The starting design is a 76-residue minibinder that lays a helix and a short strand against its target, a ribosomal subunit interface protein from Burkholderiales. Every structure and binding outcome described here is computed, not measured.

Target sequence: MIVDIHGQEFTVTAALAEHVRRRLRFVLTRHSDRIQRVAVRVGDENGPRGGVDKYCRVQVHLRDARVAMVEDVGVDMYAAIDRAAERVGRVVVKHLDRAHPVRGAMRHFVRPARNRHEPVIPGHHQGDFT

Starting design: MSKEKLIERTRDMARTMLQEGRENGVKGIIPEDVKLANDDNLEEIINAPFVIEPPGVTKEEARKVIKEVVEELKKQ

The two are predicted to dock like this:
């Protein structure tokens, strides 16, 4: 499971990156066969003001081209990461549970195709079907 | 963080997701699906390829923001 971490005007230390990866593994590894990649952005919305201004955005790209994105905010970056990781774990489960396979809607009828050789069905080679 | 800033962050999340899907081939969803959007199918189109969970805004607020972004992108 590939996890890319980017800081937006915010330094991502090795310790922070390790924490992000550990939390995301904890919540996402059981779905890793359906996850293409995970992108994480962390940053500081208000900078010098302090207060609730740290954010962590997690974006999970599923292999079926669906994307789940969550963001959480807080005073402490580690806490924002923890909450974002928990939320994305729930969102991914919910997303997978609602997956409705298209049932092969663009496939033709189930026909006794003699395609042991390769010409699966289109016979031609335009192959411009989706 | 103020509600207004949370709404702006939600808008940025939606814009980022819809634009990245368009540019990075993550979707085959965004250019064509967005142009097909109407009041009857908007949630199906948005929720089928995307799930956005922003902090501190209601589902209704997030949906309104996402709709605004979709309409913005239809004009591109």
């Amino acid at each position: 499971m590939i996890v890319d971490i980017h800081g937006q005007e915010f330094t991502v230390t090795a310790a922070l990156a390790e924490h992000v990866r550990r939390r995301l593994r904890f919540v996402l590894t059981r779905h890793s066969d359906r996850i293409q990649r995970v992108a994480v952005r962390v940053g500081d919305e208000n900078g010098p003001r302090g207060g609730v201004d740290k954010y962590c955005r997690v974006q999970v790209h599923l292999r079926d081209a669906r994307v789940a994105m969550v963001e959480d905010v807080g005073v402490d970056m580690y806490a924002a990461i923890d909450r974002a990781a928990e939320r994305v774990g729930r969102v991914v489960v919910k997303h997978l549970d609602r997956a409705h396979p298209v049932r092969g809607a663009m496939r033709h009828f189930v026909r006794p195709a003699r395609n042991r050789h390769e010409p699966v069905i289109p016979g031609h080679h335009q192959g411009d079907f989706t | 963080m103020s509600k207004e800033k949370l709404i702006e962050r939600t808008r940025d999340m939606a814009r980022t997701m819809l634009q990245e899907g368009r540019e990075n081939g993550v979707k085959g969803i965004i250019p064509e699906d967005v142009k097909l959007a109407n009041d009857d199918n908007l949630e199906e189109i948005i929720n089928a390829p995307f799930v956005i969970e922003p902090p501190g805004v209601t589902k209704e607020e997030a949906r309104k923001v996402i709709k605004e972004v979709v309409e913005e992108l239809k004009k591109q």

The binder's Pro49, Val51 and Glu53 form backbone hydrogen bonds along a target strand, at Val67, Met69 and Glu71. The binder's first helix covers the same strand with Met13, Thr16 and Met17. Earlier in that helix, Arg9 forms salt bridges with target Glu45 and Glu71, and Asp12 forms one with target Arg57. Each round makes substitutions in the running best, initially this design.

Round 1: what does p.Leu6Ser do in the binder's first helix?

Prediction: the substitution is predicted to impair binding. Leu6 rests against target Val73, whereas serine finds no lasting contact. Binder Lys5 gains a salt bridge to target Glu45, but binder Met1 leaves target Glu45 and Asp53. A small polar side chain probably cannot replace leucine's hydrophobic cover, and Leu6 stays.

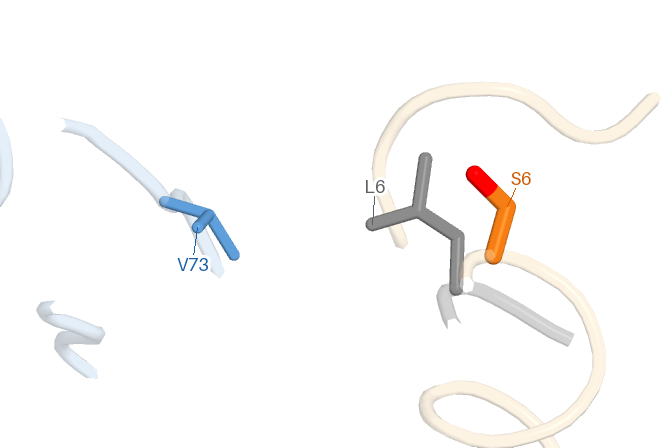
The p.Leu6Ser substitution beside target Val73, with the old side chain gray, the new one orange and the target residue blue. Dashes in these pictures mark polar contacts in a single prediction; the text follows the consensus of the predictions, so the two can differ.

Round 2: how does p.Pro54His/p.Pro55Trp fare in the loop after the binder's pairing strand?

Prediction: predicted binding is greatly reduced. In the starting design, the backbone of Pro54 hydrogen-bonds to target Arg87, and Pro55 lies against target Glu71, Asp72 and Val73. The variant cannot be placed reliably on the target, so its contacts are unknown. Added bulk or lost proline rigidity could be responsible, and neither substitution can be blamed alone. Both are dropped.

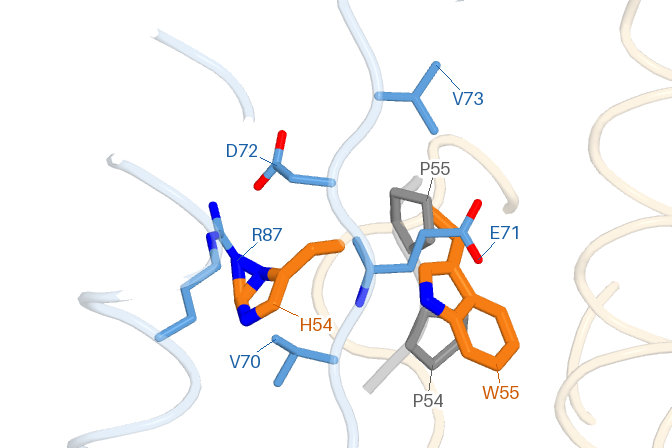
The p.Pro54His/p.Pro55Trp pair with target Val70, Glu71, Asp72, Val73 and Arg87.

Round 3: what follows from p.Pro55Ser in that same loop?

Prediction: this is predicted to improve binding greatly. Serine only grazes proline's former partners and target Arg87, so local contacts do not explain the gain. The binder shifts, however: its Met17 reaches target Ala68, and its Ala37 meets target Val91 and makes a backbone hydrogen bond to target Lys94. Removing the proline ring may let the binder settle more comfortably. This variant becomes the running best.

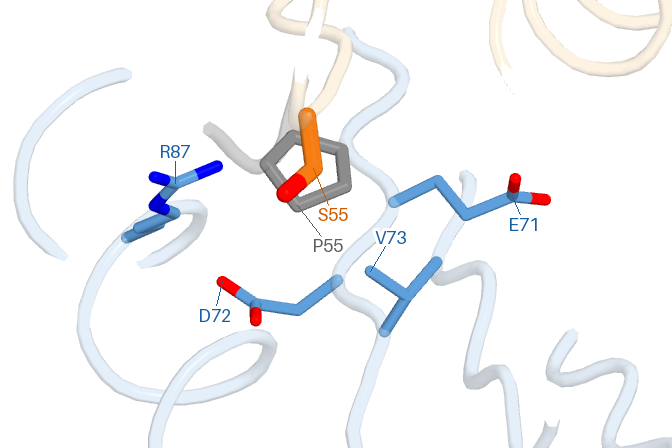
The p.Pro55Ser substitution with target Glu71, Asp72, Val73 and Arg87.

Round 4: what about p.Ile46Arg/p.Glu53Asp, in the binder's second helix and pairing strand?

Prediction: predicted binding is improved. Arg46 keeps isoleucine's backbone hydrogen bond to target Arg66. Asp53, one carbon shorter than glutamate, preserves the pairing with target Met69 and Glu71 and the salt bridge that Glu53 makes with target Arg87 in the running best. It adds contact with target Val91 and a backbone hydrogen bond to Arg87, while binder Ser55 gains hydrogen bonds to Arg87 and the Glu71 backbone. This round alone cannot divide the credit, and both substitutions are carried forward.

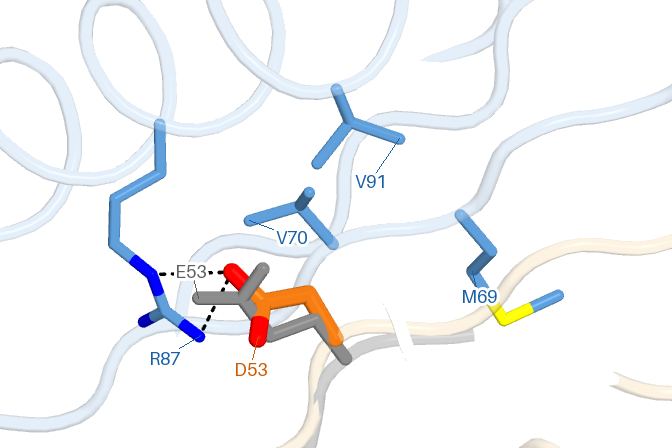
The p.Glu53Asp substitution with target Met69, Val70, Arg87 and Val91.

Round 5: what happens when p.Asp53Glu restores the original strand residue?

Prediction: predicted binding is essentially unchanged. Glutamate retains the strand pairing and the salt bridge to target Arg87, although binder Ser55 loses its new hydrogen bonds. Either acid appears to serve, which suggests that those bonds matter little and that Arg46 supplies much of the previous gain. The running best keeps Asp53.

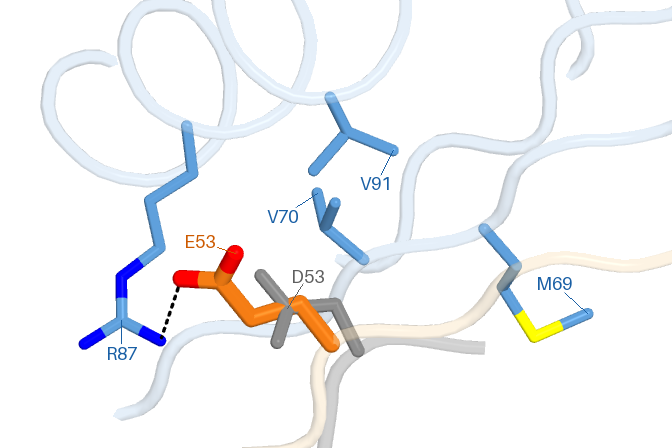
The p.Asp53Glu substitution with target Met69, Val70, Arg87 and Val91.

Round 6: how does the pairing strand respond to p.Phe50Leu?

Prediction: leucine is predicted to impair binding. Both side chains touch target Val67, and binder Lys5 even gains contact with target Glu45, so the contacts offer no clear explanation. The broad aromatic ring may cover the valine better or support the binder's own fold. Phe50 is retained.

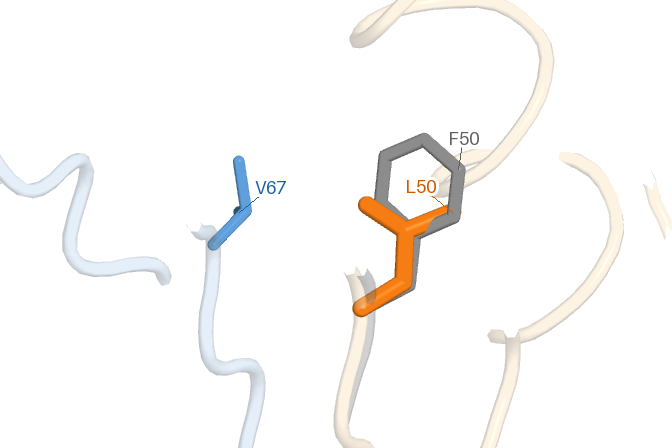
The p.Phe50Leu substitution beside target Val67.

Round 7: what is the effect of p.Met13Tyr in the first helix?

Prediction: predicted binding is sharply reduced. Met13 lies across target Met69, Val70 and Glu71, and tyrosine trades Val70 for target Arg57. Its neighbours are disturbed too: binder Arg9 loses its packing against Glu71, Thr16 leaves Met69, and Asp53 loses its backbone bond to Glu71. The rigid ring seems to fit poorly in a space that flexible methionine can follow, and Met13 stays.

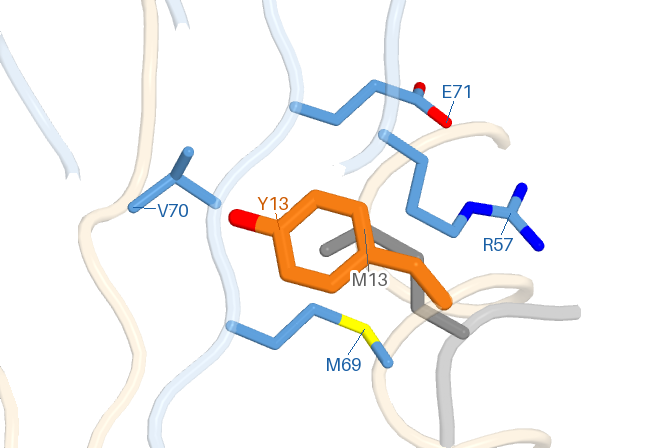
The p.Met13Tyr substitution with target Arg57, Met69, Val70 and Glu71.

Round 8: what does p.Pro49Tyr do just before the pairing strand?

Prediction: it is predicted to impair binding. Tyrosine keeps the backbone pairing with target Val67, leans on target Ala65 and Arg66, and hydrogen-bonds to the Ala65 backbone. Binder Ser55 loses its hydrogen bonds, but that loss has no evident cost in round 5. A likelier cause is that proline holds the loop in a shape ready for pairing, a benefit the extra contacts do not replace. Pro49 remains.

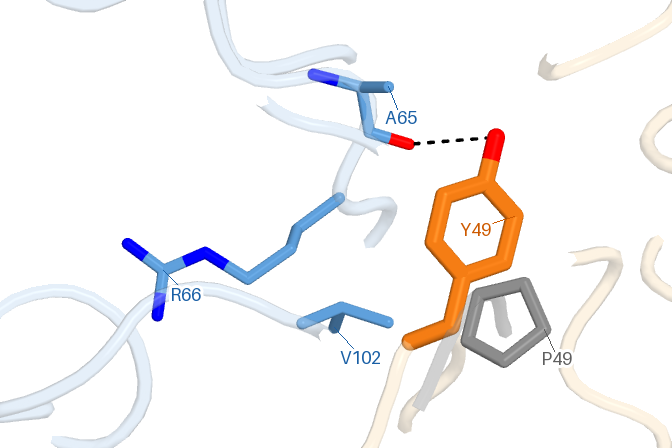
The p.Pro49Tyr substitution with target Ala65, Arg66 and Val102.

Round 9: how does p.Ala48Phe fare, one residue earlier in the loop?

Prediction: predicted binding is reduced. Ala48 makes a backbone hydrogen bond to target His95, whereas phenylalanine merely brushes target Phe109. Binder Ala37 also loses its hold on target Val91 and Lys94, suggesting that the large ring eases this side of the binder away from the target helix. The substitution is discarded.

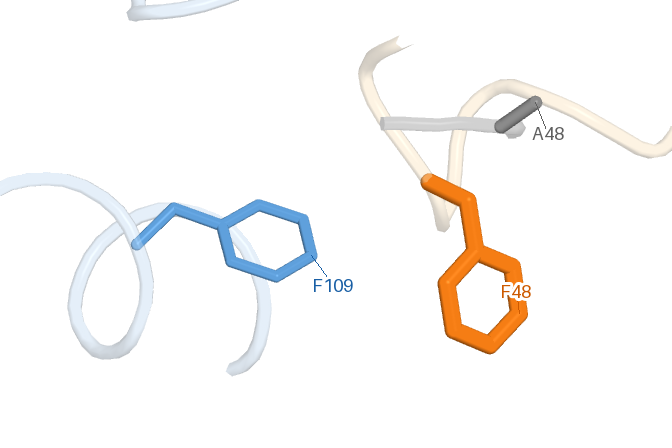
The p.Ala48Phe substitution near target Phe109, with the old binder laid onto the new pose.

Round 10: what comes of p.Arg9Glu in the first helix?

Prediction: the charge reversal is predicted to impair binding severely. Arg9 bridges target Glu45 and Glu71 and rests against target Tyr55, while the variant yields no trustworthy bound arrangement. Glutamate would face two acids, and that repulsion plausibly outweighs any attraction to nearby target Arg57. Arg9 is kept.

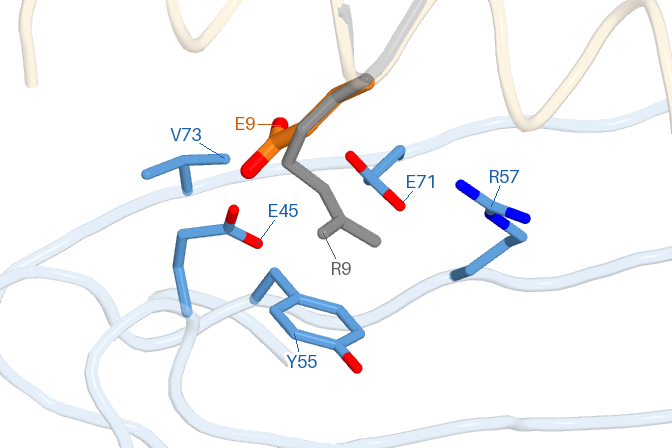
The p.Arg9Glu variant laid onto the earlier design's pose, with target Glu45, Tyr55, Arg57, Glu71 and Val73.

Round 11: what happens with p.Asp53Tyr in the pairing strand?

Prediction: predicted binding is greatly reduced. Tyrosine keeps only the backbone hydrogen bond to target Arg87, giving up aspartate's salt bridge and its pairing with target Met69 and Glu71. The binder moves so that its Phe50 pairs with Met69 and its Pro49 releases target Val67. Replacing a small acid with a bulky neutral ring apparently upsets the strand's alignment, and Asp53 stays.

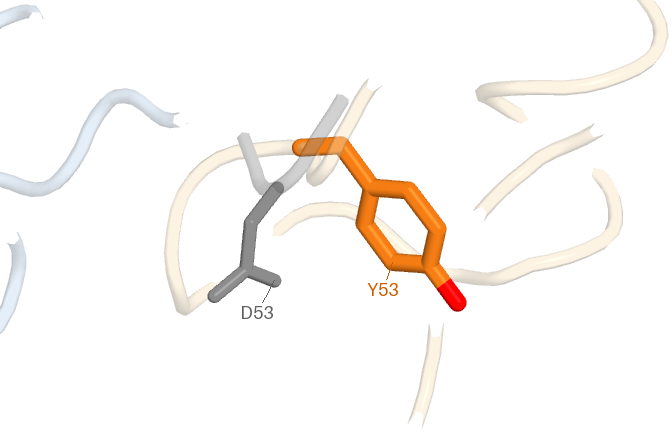
The p.Asp53Tyr substitution, with the old binder laid onto the new pose and no target residue close enough to draw.

Round 12: how does the first helix take p.Met13Val?

Prediction: valine is predicted to impair binding greatly. Of methionine's target partners, it reaches Met69 but neither Val70 nor Glu71. Binder Thr16, Phe50 and Pro54 also lose contacts with target Met69, Val67 and Arg87, respectively. Valine is short and branches near the backbone, which helices tend to disfavor. Together with the tyrosine result, this suggests that the position needs both reach and flexibility. Met13 remains.

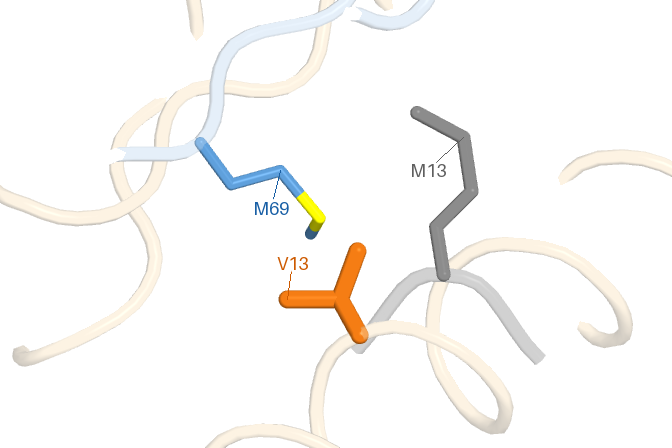
The p.Met13Val substitution beside target Met69, with the old binder laid onto the new pose.

Round 13: what does p.Asp53Pro do to the pairing strand?

Prediction: predicted binding is sharply reduced. Proline has neither a charge for target Arg87 nor a backbone amide hydrogen to donate across the strands. The binder shifts, and its Ile52 takes over the pairing with target Met69 and Glu71. This slip probably explains why binder Ala37 and Ala48 lose their bonds to the target helix. The running best is unchanged.

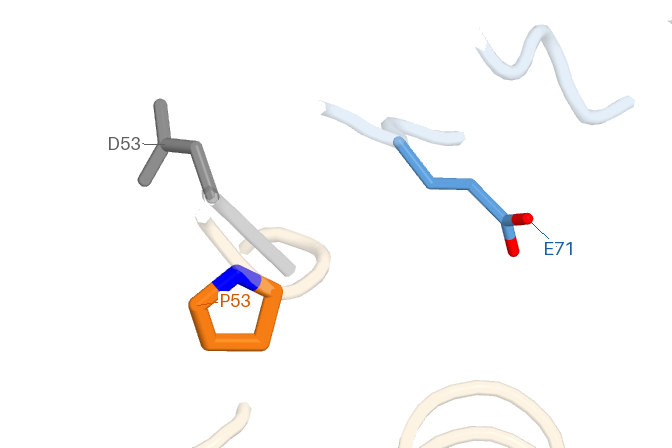
The p.Asp53Pro substitution near target Glu71, with the old binder laid onto the new pose.

Round 14: what about p.Arg46Leu/p.Pro49Leu, in the second helix and the loop after it?

Prediction: the pair is predicted to impair binding severely. Leu49 still pairs with target Val67, but Leu46 loses the backbone bond to target Arg66 and finds no stable partner. As the binder shifts, its Ala37 and Leu42 both leave target Lys94. Earlier rounds hint that Arg46 and Pro49 each contribute, though their shares cannot be separated here. Neither substitution is kept.

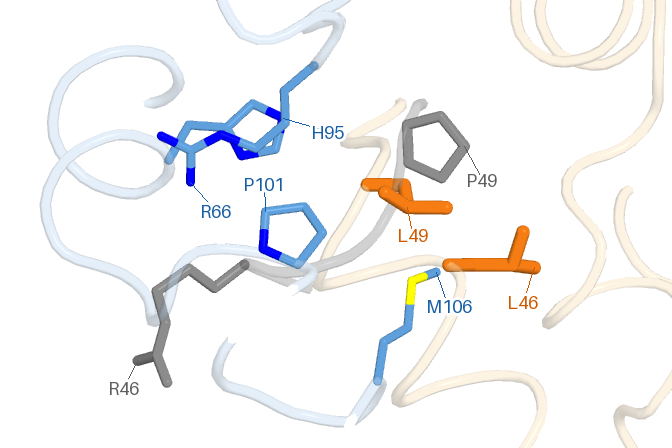
The p.Arg46Leu/p.Pro49Leu pair with target Arg66, His95, Pro101 and Met106, the old binder laid onto the new pose.

Round 15: what is the effect of p.Ala48Gly in that loop?

Prediction: with glycine, predicted binding is reduced. The backbone bond to target His95 gives way to a glancing contact with target Arg66. The pose changes, costing binder Ala37 its contacts with the target helix and binder Arg46 its bond to Arg66. Glycine may make the loop too mobile, just as phenylalanine may make it too crowded. Ala48 stays.

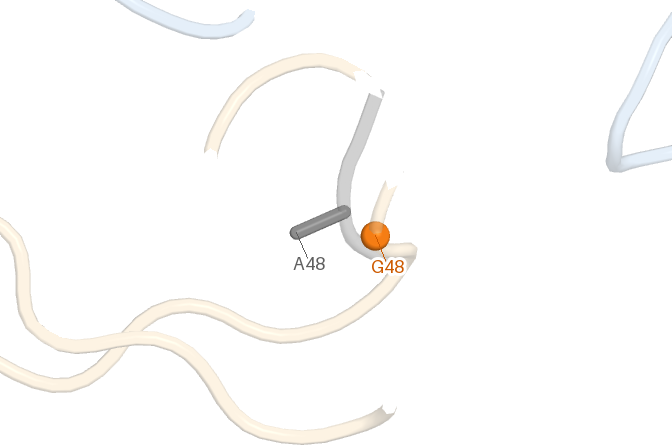
The p.Ala48Gly substitution, with the old binder laid onto the new pose and no target residue near enough to show.

Round 16: how does p.Glu20Asp fare in the first helix?

Prediction: the shorter acid is predicted to improve binding. Glu20 hydrogen-bonds to target Gln59, whereas aspartate only skims Gln59 and His61. Binder Met13 gains contact with target Arg57, and binder Ala37 loses contact with target Val91. These changes do not clearly explain the gain, although the helix may sit more easily with a shorter side chain here. Asp20 joins the running best.

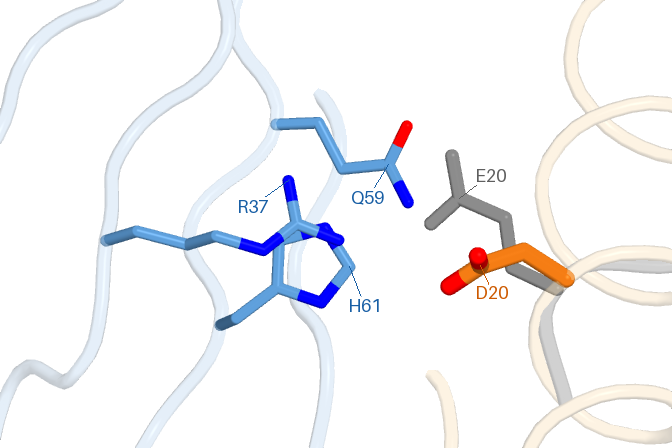
The p.Glu20Asp substitution with target Arg37, Gln59 and His61, the old binder laid onto the new pose.

Round 17: what follows from p.Thr16Tyr, one helical turn earlier?

Prediction: predicted binding is greatly reduced. Tyrosine keeps threonine's contact with target Met69 and also reaches target Gln59, but the binder moves. Its Lys5 exchanges a hydrogen bond to target Asn46 for a salt bridge to target Glu45, and its Ala37 regains target Val91. The contacts alone do not account for so large a loss, but the ring may be too bulky for the helix to seat well. Thr16 is retained.

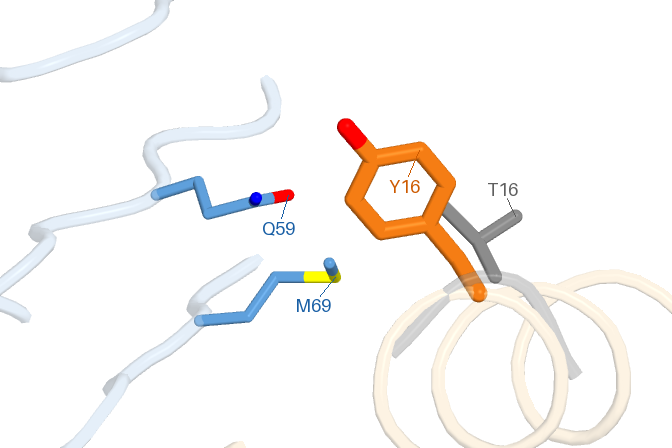
The p.Thr16Tyr substitution with target Gln59 and Met69, the old binder laid onto the new pose.

The best design overall comes from round 16 and carries p.Glu20Asp/p.Ile46Arg/p.Glu53Asp/p.Pro55Ser. Its predicted binding is greatly improved over the start, and its interface is modelled with confidence.

Final design: MSKEKLIERTRDMARTMLQDGRENGVKGIIPEDVKLANDDNLEEIRNAPFVIDPSGVTKEEARKVIKEVVEELKKQ

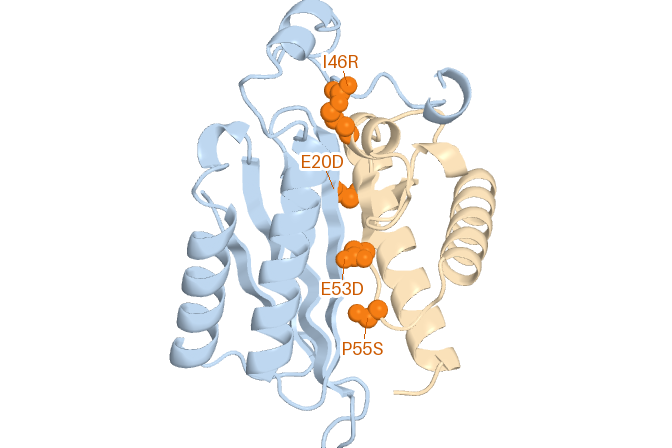
The whole final complex, with the target pale blue, the binder pale orange and the side chains that differ from the start shown as orange spheres.

For this target, the predictions favor a binder whose positions 49, 51 and 53 pair their backbones with target Val67, Met69 and Glu71. Position 53 does best with an acid facing target Arg87, either aspartate or glutamate, while tyrosine and proline disturb the alignment. Around that strand, the preferred residues are a small alanine at 48, a rigid proline at 49, an aromatic phenylalanine at 50 and serine over proline at 55. Arginine appears useful at binder position 46, where it also touches target Asp97 in the final model.

Along the binder's first helix, the predictions favor hydrophobic leucine at 6 against target Val73, positive arginine at 9 between target Glu45 and Glu71, long and flexible methionine at 13, compact threonine at 16 and short aspartate at 20. They argue against reversing the charge at 9, shrinking to valine at 13 or glycine at 48, and introducing large rings at 13, 16, 48, 49 or 53, or at 54 and 55 together. A bigger side chain can touch more of this target and still reduce predicted binding.